# Tuning a nanobody against a DUF4430 domain protein

The target is a DUF4430 domain-containing protein from a candidate division KSB1 bacterium: MTIRHTRLKWFLSLFFVLLGWSFTAAQTANEVSVTIEIFADSTNHLVATLRVPAGANAREVMDKHFKMDYADFTHRFVSGIAGFKAAAKDRKFWKLEIDGEASKVGIAEVKITKPMRLRWVMASF

The starting binder is a nanobody (VHH): QVQLVESGGGLVQAGGSLRLSCAASGFTTSERIVAWYRQAPGKEREWVAAIFTIGGSTKYADSVKGRFTISRDNAKNTVYLQMNSLKPEDTAVYYCYVYNFQDYWGQGTQVTVSA

Predicted complex (target, then binder):
Amino acid sequence: MTIRHTRLKWFLSLFFVLLGWSFTAAQTANEVSVTIEIFADSTNHLVATLRVPAGANAREVMDKHFKMDYADFTHRFVSGIAGFKAAAKDRKFWKLEIDGEASKVGIAEVKITKPMRLRWVMASF
Amino acid sequence: QVQLVESGGGLVQAGGSLRLSCAASGFTTSERIVAWYRQAPGKEREWVAAIFTIGGSTKYADSVKGRFTISRDNAKNTVYLQMNSLKPEDTAVYYCYVYNFQDYWGQGTQVTVSA
């Protein structure tokens, strides 16, 4: 629910004058929207829109809001999201798309510096 | 620029062996999954074998289990497909596939197995 966008703009103007929460207003002004889509299969889709600090690490955002499983101790190879595991025995893996295109890097190297869409798709090899 | 170059294809008699190579270059990080696919004339492309860079585990299509072996030489950044006991039905263009956050495909190498 994004009622916050309209009220946030008005609220920000008011709060600068009345409540003295310049850190809060600055934090809000430095926030960006990220839409996270998780397509595990034809019947299991999740979409969430979050406000995060500009420059947030996308893996940290994913770890905070979803159950994440990794195939490796460095947490660079995602094997499960929200309880849906990409089992190697089933020839499955999680692909990451950013703004409709396959990511050029792993989730740990993605910084959320502007509004963006992170889309995870269960794929077969 | 990422490049995948397959080699090692050719003509071989049934029962013979070939070793395919897929040399990868231009990656800034290690590959995640390397696989071989093949496509025979008039058929859909099918998966043959895969190796996972983490742990080195391997998987094979049922039609090639026990005959084909996928392996990787990390120093050369090259993946191999050793194909033994070849059959005429193994005749196809063999493609190297790499998943490293994006999908990469080689141009293919022809394998022809004569009766």

The site on the target combines a strand carrying F93, W94 and K95, helical A88 and K89, loops around F77, R91 and V105, and the last residue, F125. Numbering is sequential along each chain and follows no antibody scheme.

At the start, binder I33 touches target F77, F93 and F125, while binder Y37, W47, A50 and F52 also gather around F125. CDR3 reaches the strand and the V105 loop. Each step makes substitutions in the template, the best design so far. All structures and binding changes here come from a prediction model's assessment of the interface, and none is measured.

1. F101G/Q102R alters two CDR3 residues: F101 rests on target V105 and G106, and Q102 on target K104. The pair makes predicted binding weaker. The model finds no reliable placement for the variant, so its contacts are unknown. Losing a ring and adding positive charge near a lysine are both possible costs.

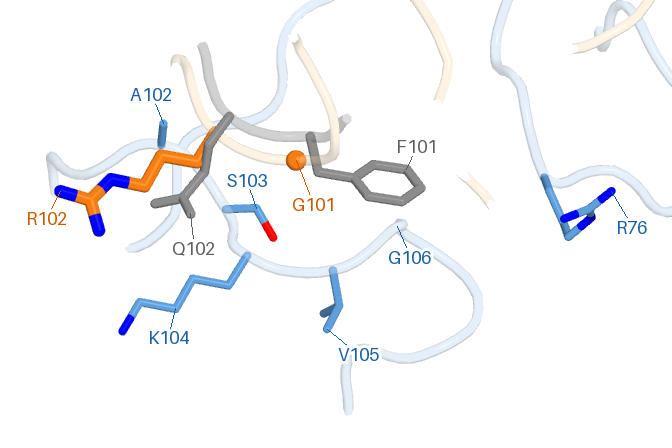
F101G/Q102R near target K104, V105 and G106, with old side chains gray, new ones orange and target residues blue. Only one of the repeated predictions is pictured each time, with dashes for its possible hydrogen bonds; the text counts only contacts that most of the models share.

2. F101G/D103E removes the same ring and lengthens binder D103, which forms a salt bridge with target K95. This variant's computed binding is weaker than the template's, and its position is uncertain. Glutamate keeps the charge but carries it farther out, which may not suit the bridge.

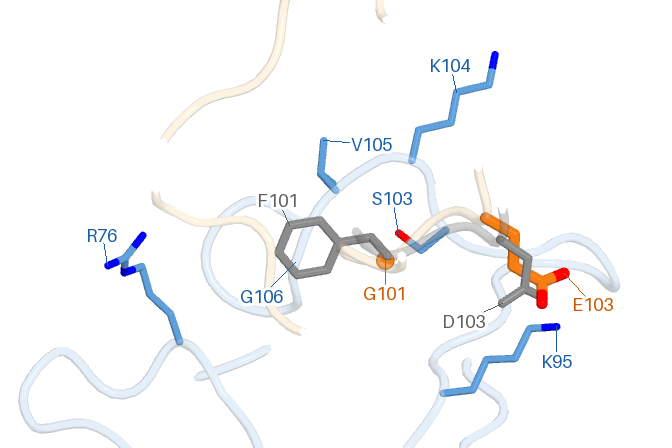
F101G/D103E with target K95, V105 and G106.

3. F52W/F101G/D103E takes that pair and also enlarges F52 in CDR2, which touches target F77, A88 and F125. The predicted call is reduced binding. No dependable structure emerges, so we learn only that tryptophan does not rescue the pair on this template.

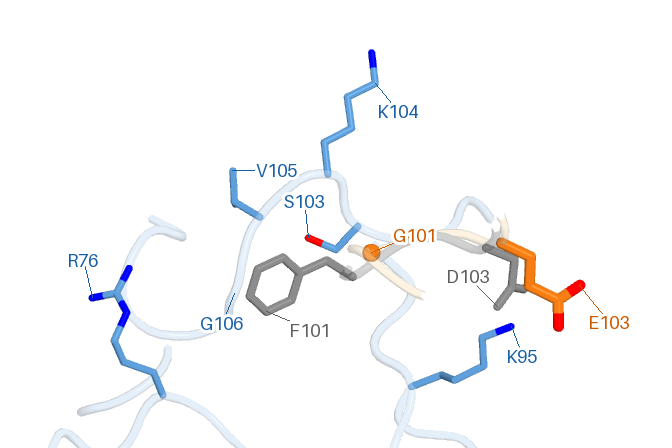
F101G/D103E laid onto the template's pose, near target K95, V105 and G106.

4. E31D/Q102R shortens a CDR1 acid with no steady target contact and replaces the glutamine beside target K104. Together they lower expected affinity. The complex is too uncertain to show which substitution matters.

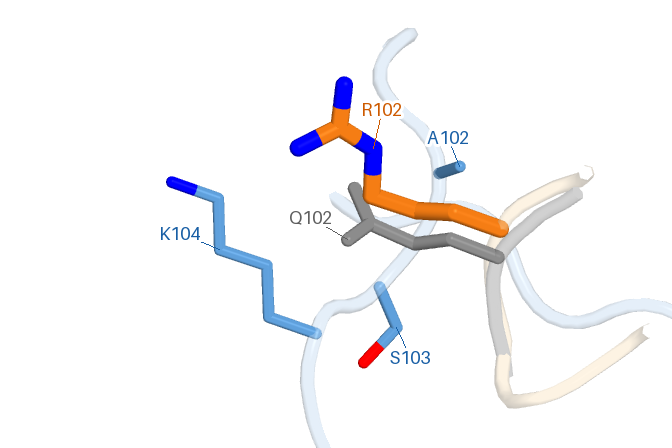
Q102R beside target S103 and K104.

5. E31D/R32Y/F101G combines the shorter acid and the loss of the ring on target V105 and G106 with a change at binder R32, which touches target F77 and sits near positively charged R76. With these substitutions, modelled binding goes down and the placement is unresolved. Any relief from charge repulsion is apparently not enough in this combination.

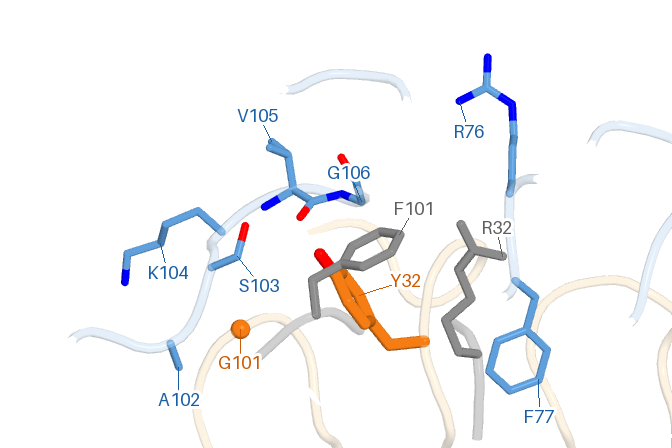
F101G and R32Y with target R76, F77, V105 and G106.

6. F52L/N100G/Q102R changes the binder ring touching target F77, A88 and F125, an asparagine with no steady contact, and the neighbor of target K104. The trio weakens predicted binding, with no trustworthy structure to inspect. Leucine offers less flat surface than phenylalanine and glycine can loosen a loop, so either could contribute.

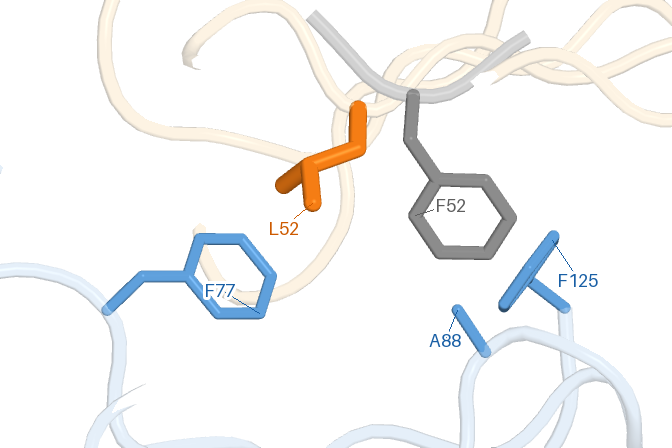
F52L among target F77, A88 and F125.

7. T29G/E31D/D103E changes two CDR1 residues without steady contacts, plus the salt bridge partner of target K95. Computed binding is stronger than the template's, and this variant becomes the new template.

   Binder G29, D31 and E103 only graze target R76, F77 and F93, respectively, and the salt bridge is gone. Binder Y97 gains contact with target F125, while binder W47 loses it and binder Y99 leaves target K95. These contacts do not clearly explain the gain, though they suggest the bridge is dispensable.

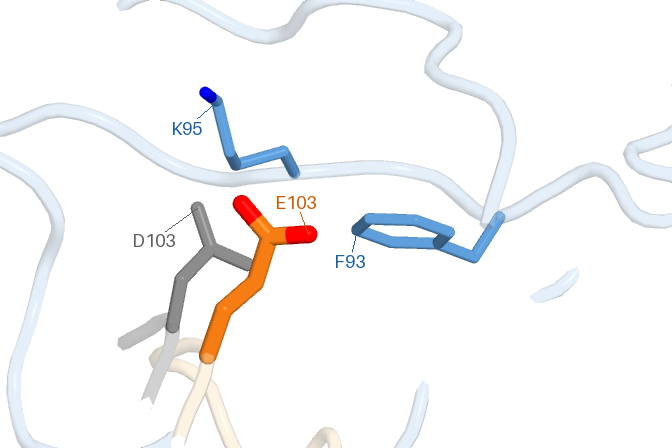
D103E with target F93 and K95.

8. I33M/Y99N replaces binder I33, now against target F93 and F125, and binder Y99, against F93. The prediction is sharply reduced binding, with no settled arrangement. A flexible methionine and a small polar asparagine probably cover those target rings less well than a branched side chain and a tyrosine.

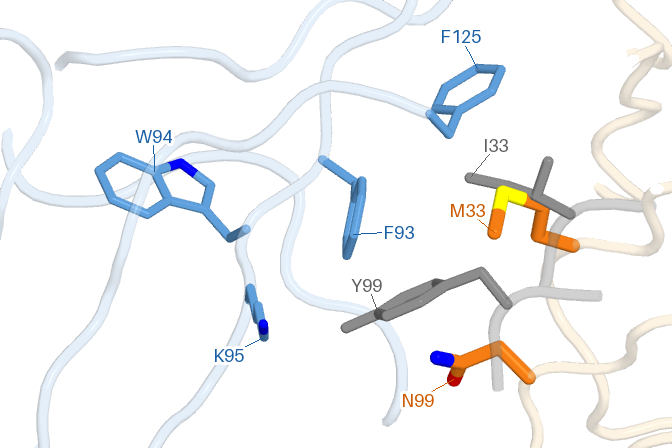
I33M/Y99N with target F93, W94 and F125.

9. S30R/Y97R/F101L changes three binder residues: S30 brushes target R76 and F77, Y97 meets F125, and F101 lies against R76, F77, V105 and G106. Expected affinity drops steeply, and the model cannot place the binder reliably. One new arginine could repel target R76, and the other puts charge where a ring met a ring.

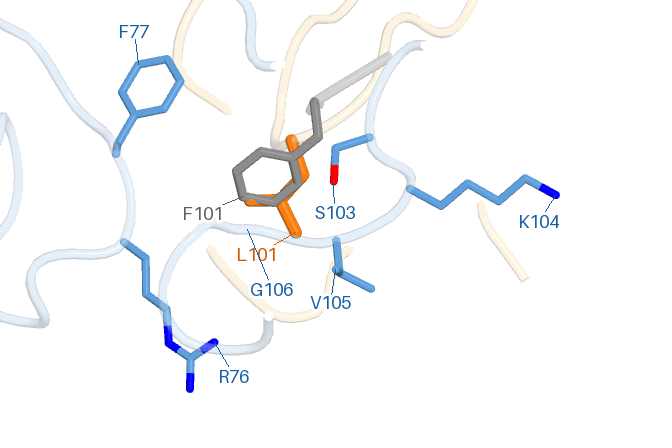
F101L near target R76, F77, V105 and G106.

10. F52K/I54L alters CDR2, where F52 contacts target A88 and F125, and I54 contacts target A71, D72 and F77. Make both and modelled binding goes far down, leaving the geometry in doubt. Lysine seems a poor match for the nonpolar neighbors of position 52, though the reshaped side chain at 54 may share the cost.

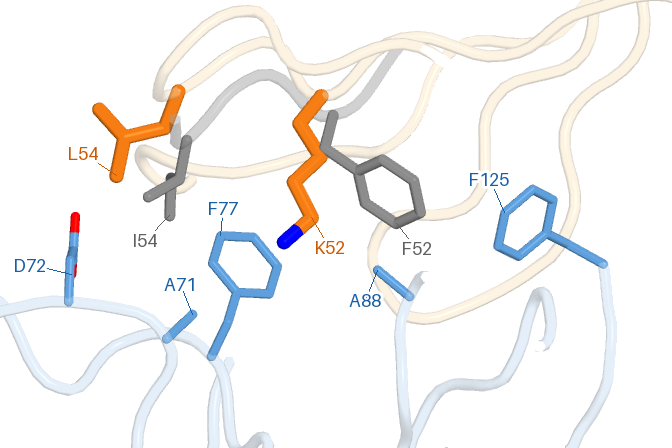
F52K/I54L laid onto the template's pose, with target A71, D72, F77, A88 and F125.

11. T28D/F52A/Q102M replaces binder T28, which skims target R76, F52, against target A88 and F125, and Q102, against target S103 and K104. The set makes predicted binding much weaker and yields no credible complex. Alanine would leave a gap where the ring was, a plausible cause that this step does not isolate.

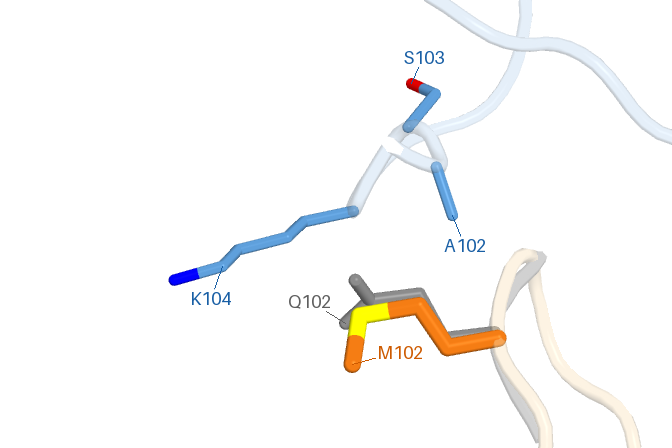
Q102M laid onto the template's pose, beside target S103 and K104.

12. F52W/F101G enlarges the binder ring on target A88 and F125 and removes the one on target R76, F77, V105 and G106. Here computed binding is far stronger than the template's, and both substitutions carry forward.

    The binder shifts. Its W52 keeps A88 and F125, adds target R91 and K92, and hydrogen bonds to the K92 backbone, while G101 only brushes its former partners. Binder D31 and I33 settle against target F77, and binder A35 against F125. Binder R32, W47 and I54 give up contacts with target F77, R91 and D72, respectively.

    Tryptophan's broader ring and NH donor plausibly suit this spot, and glycine may allow the shift, but neither is tested alone. The variant differs from that of step 3 only by T29G/E31D, so the predicted benefit depends on the CDR1 background.

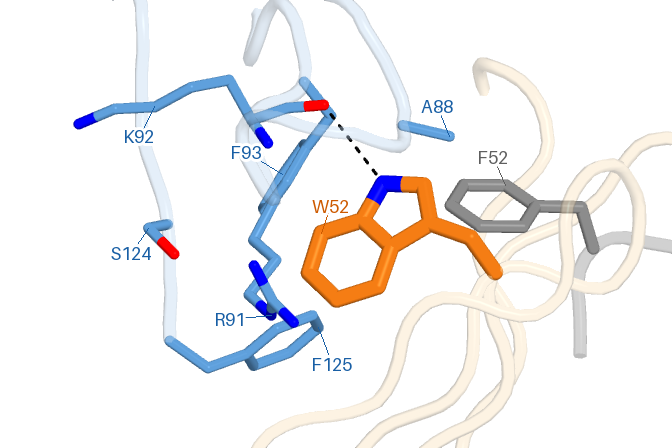
F52W with target A88, R91, K92 and F125.

13. G55S/N100G changes binder G55, which has no steady contact, and N100, which lightly touches target R76 and F77. The predicted call is greatly reduced binding, without a dependable placement. So little contact is at stake that the cause may lie in loop shape, since one loop loses a glycine and another gains one.

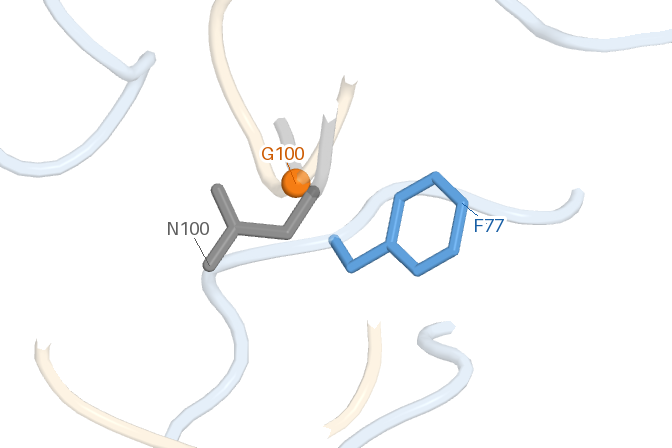
N100G near target F77.

14. G55S/Q102R pairs the same serine with a change at binder Q102, now against target V105. This leaves expected affinity about unchanged, and the template stays.

    Binder S55 grazes target A88. Binder R102 lies along target K104, V105 and G106 and hydrogen bonds to the K104 backbone, while binder Y99 adds contact with target K95 and a hydrogen bond to the L96 backbone. Arginine can evidently fit here, but the extra contacts bring no net predicted gain.

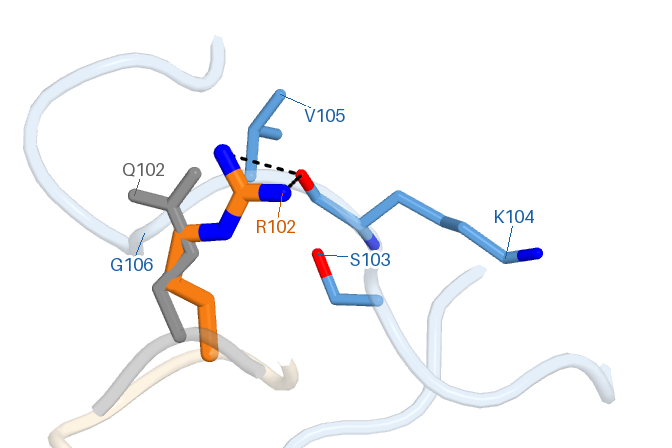
Q102R along target K104, V105 and G106.

15. W52Y/Y97E replaces binder W52, which touches target A88, R91, K92 and F125, and Y97, another partner of F125. With this pair, modelled binding falls a long way and no clear arrangement remains. Tyrosine may not reproduce tryptophan's bond to the target K92 backbone, and glutamate would bring charge to a nonpolar contact.

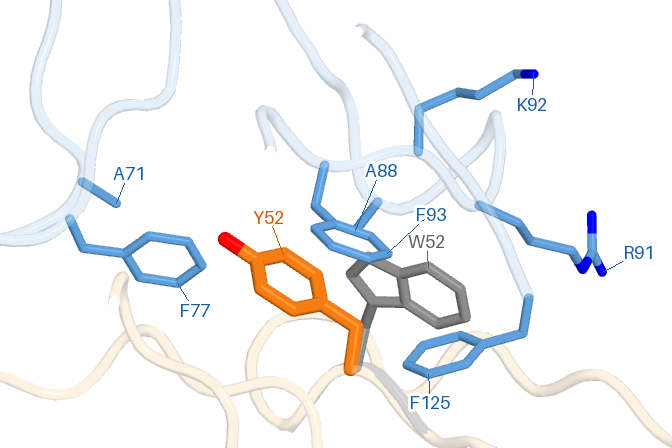
W52Y laid onto the template's pose, with target A88, R91, K92 and F125.

16. I33L/Y97S changes binder I33, against target F77, F93 and F125, and again Y97, against F125. It makes predicted binding much weaker, with the binder's position uncertain. Leucine branches differently and serine is far smaller than tyrosine, so both probably disturb the fit around target F125.

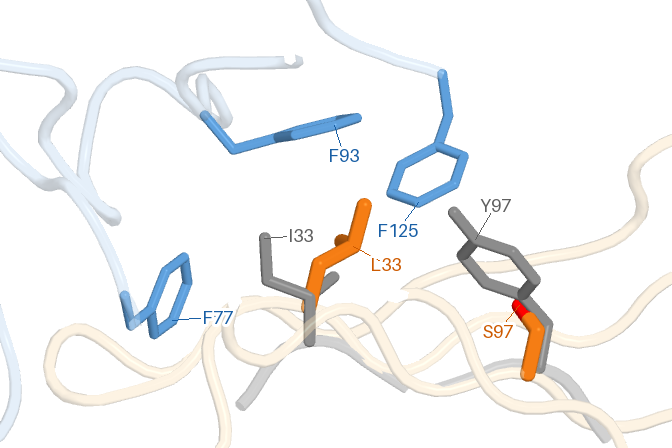
I33L/Y97S laid onto the template's pose, with target F77, F93 and F125.

17. R32Y/N100G/Q102R replaces binder R32, which skims target F77, N100, which skims R76 and F77, and Q102, against V105. Computed binding is on par with the template's, so nothing carries forward.

    Binder Y32 and G100 make only glancing contact with target F77, and R102 again bonds to the target K104 backbone. Binder Y99 trades its backbone hydrogen bond from target W94 to L96 and gains K95, while binder D31 gains target A71. Both halves of step 13 now appear tolerated in separate variants containing Q102R. Either they clash only together or the arginine compensates.

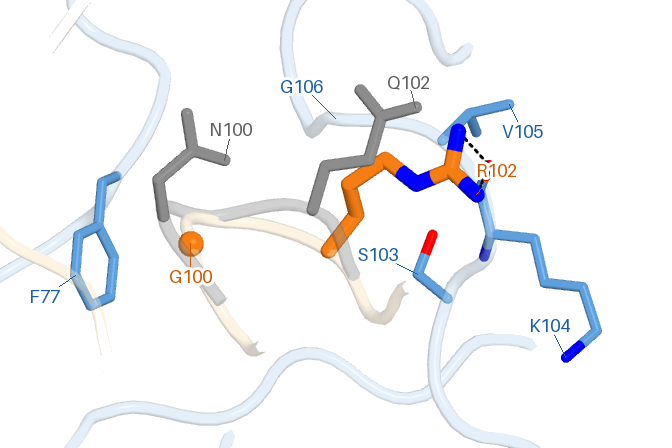
Q102R and N100G with target F77, K104 and V105.

18. Y99R/N100Y replaces binder Y99, which touches target F77 and F93 and bonds to the W94 backbone, along with N100, at the edge of target R76 and F77. The predicted result is a large loss of binding, with no reliable structure. A ring one position along apparently cannot stand in for Y99, or it may add crowding of its own.

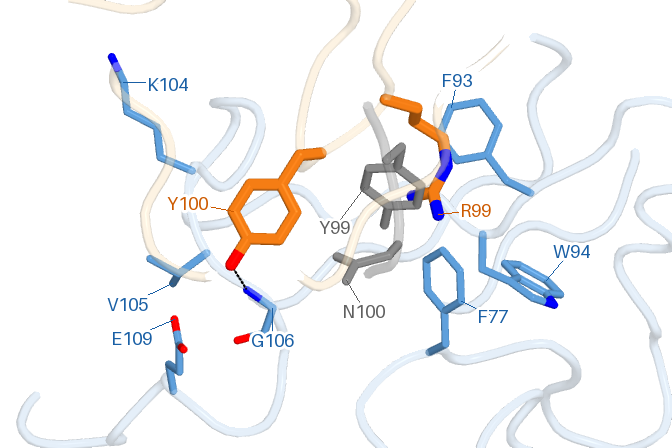
Y99R/N100Y with target F77, F93 and W94.

19. D31W/W52E/N100V changes binder D31, against target F77, W52, against A88, R91, K92 and F125, and N100, lightly touching R76 and F77. Expected affinity falls heavily, and the placement is unresolved. Despite the basic target residues nearby, glutamate probably cannot replace tryptophan's broad surface, although the other substitutions may also matter.

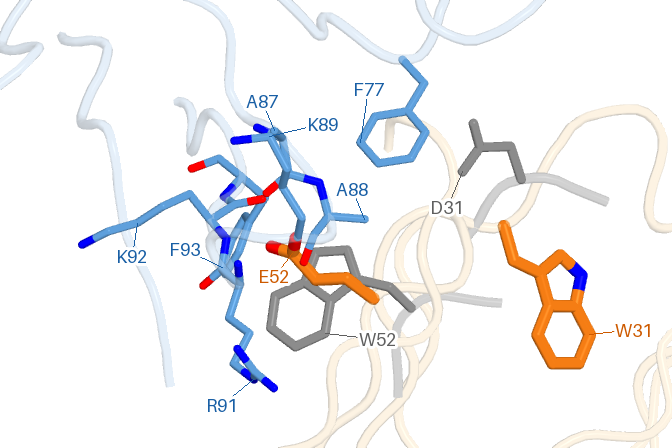
W52E and D31W laid onto the template's pose, with target F77, A88, R91 and K92.

The best design overall comes from step 12 and carries T29G/E31D/F52W/F101G/D103E: QVQLVESGGGLVQAGGSLRLSCAASGFTGSDRIVAWYRQAPGKEREWVAAIWTIGGSTKYADSVKGRFTISRDNAKNTVYLQMNSLKPEDTAVYYCYVYNGQEYWGQGTQVTVSA

Its predicted binding is far stronger than the starting nanobody's, and confidence in its modelled interface is moderate.

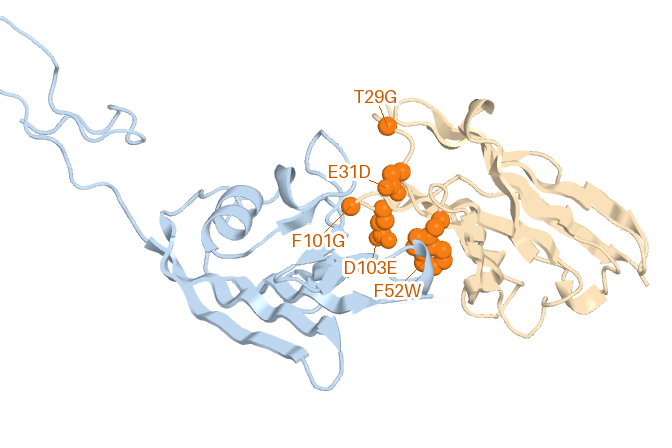
The final complex, with the target pale blue, the binder pale orange and side chains that differ from the start as orange spheres.

The predictions favor a binder that covers the target's aromatic F77, F93 and F125. Binder I33 touches all three, Y99 meets F77 and F93, and A35, Y37, W47, A50, W52 and Y97 surround F125. Keep a branched hydrophobic side chain at 33 and aromatic rings at 97 and 99. At 52 the predictions favor tryptophan, in company with G29, D31, G101 and E103.

Hydrogen bonds complete the modelled interface. Binder W52, S57 and Y99 bond to the target backbone at K92, A88 and W94, respectively. The backbone of binder T58 bonds to target R91, and binder K59 to target S124 and the F125 backbone. Binder positions 32, 55, 100 and 102 accept change in some combinations, and the starting salt bridge to target K95 appears unnecessary.

The predictions argue against small or charged side chains at binder positions 52, 97 and 99, and against reshaping 33. Every step changes several residues, so these preferences are inferences from combinations, and a substitution's predicted effect on one template may not hold on another.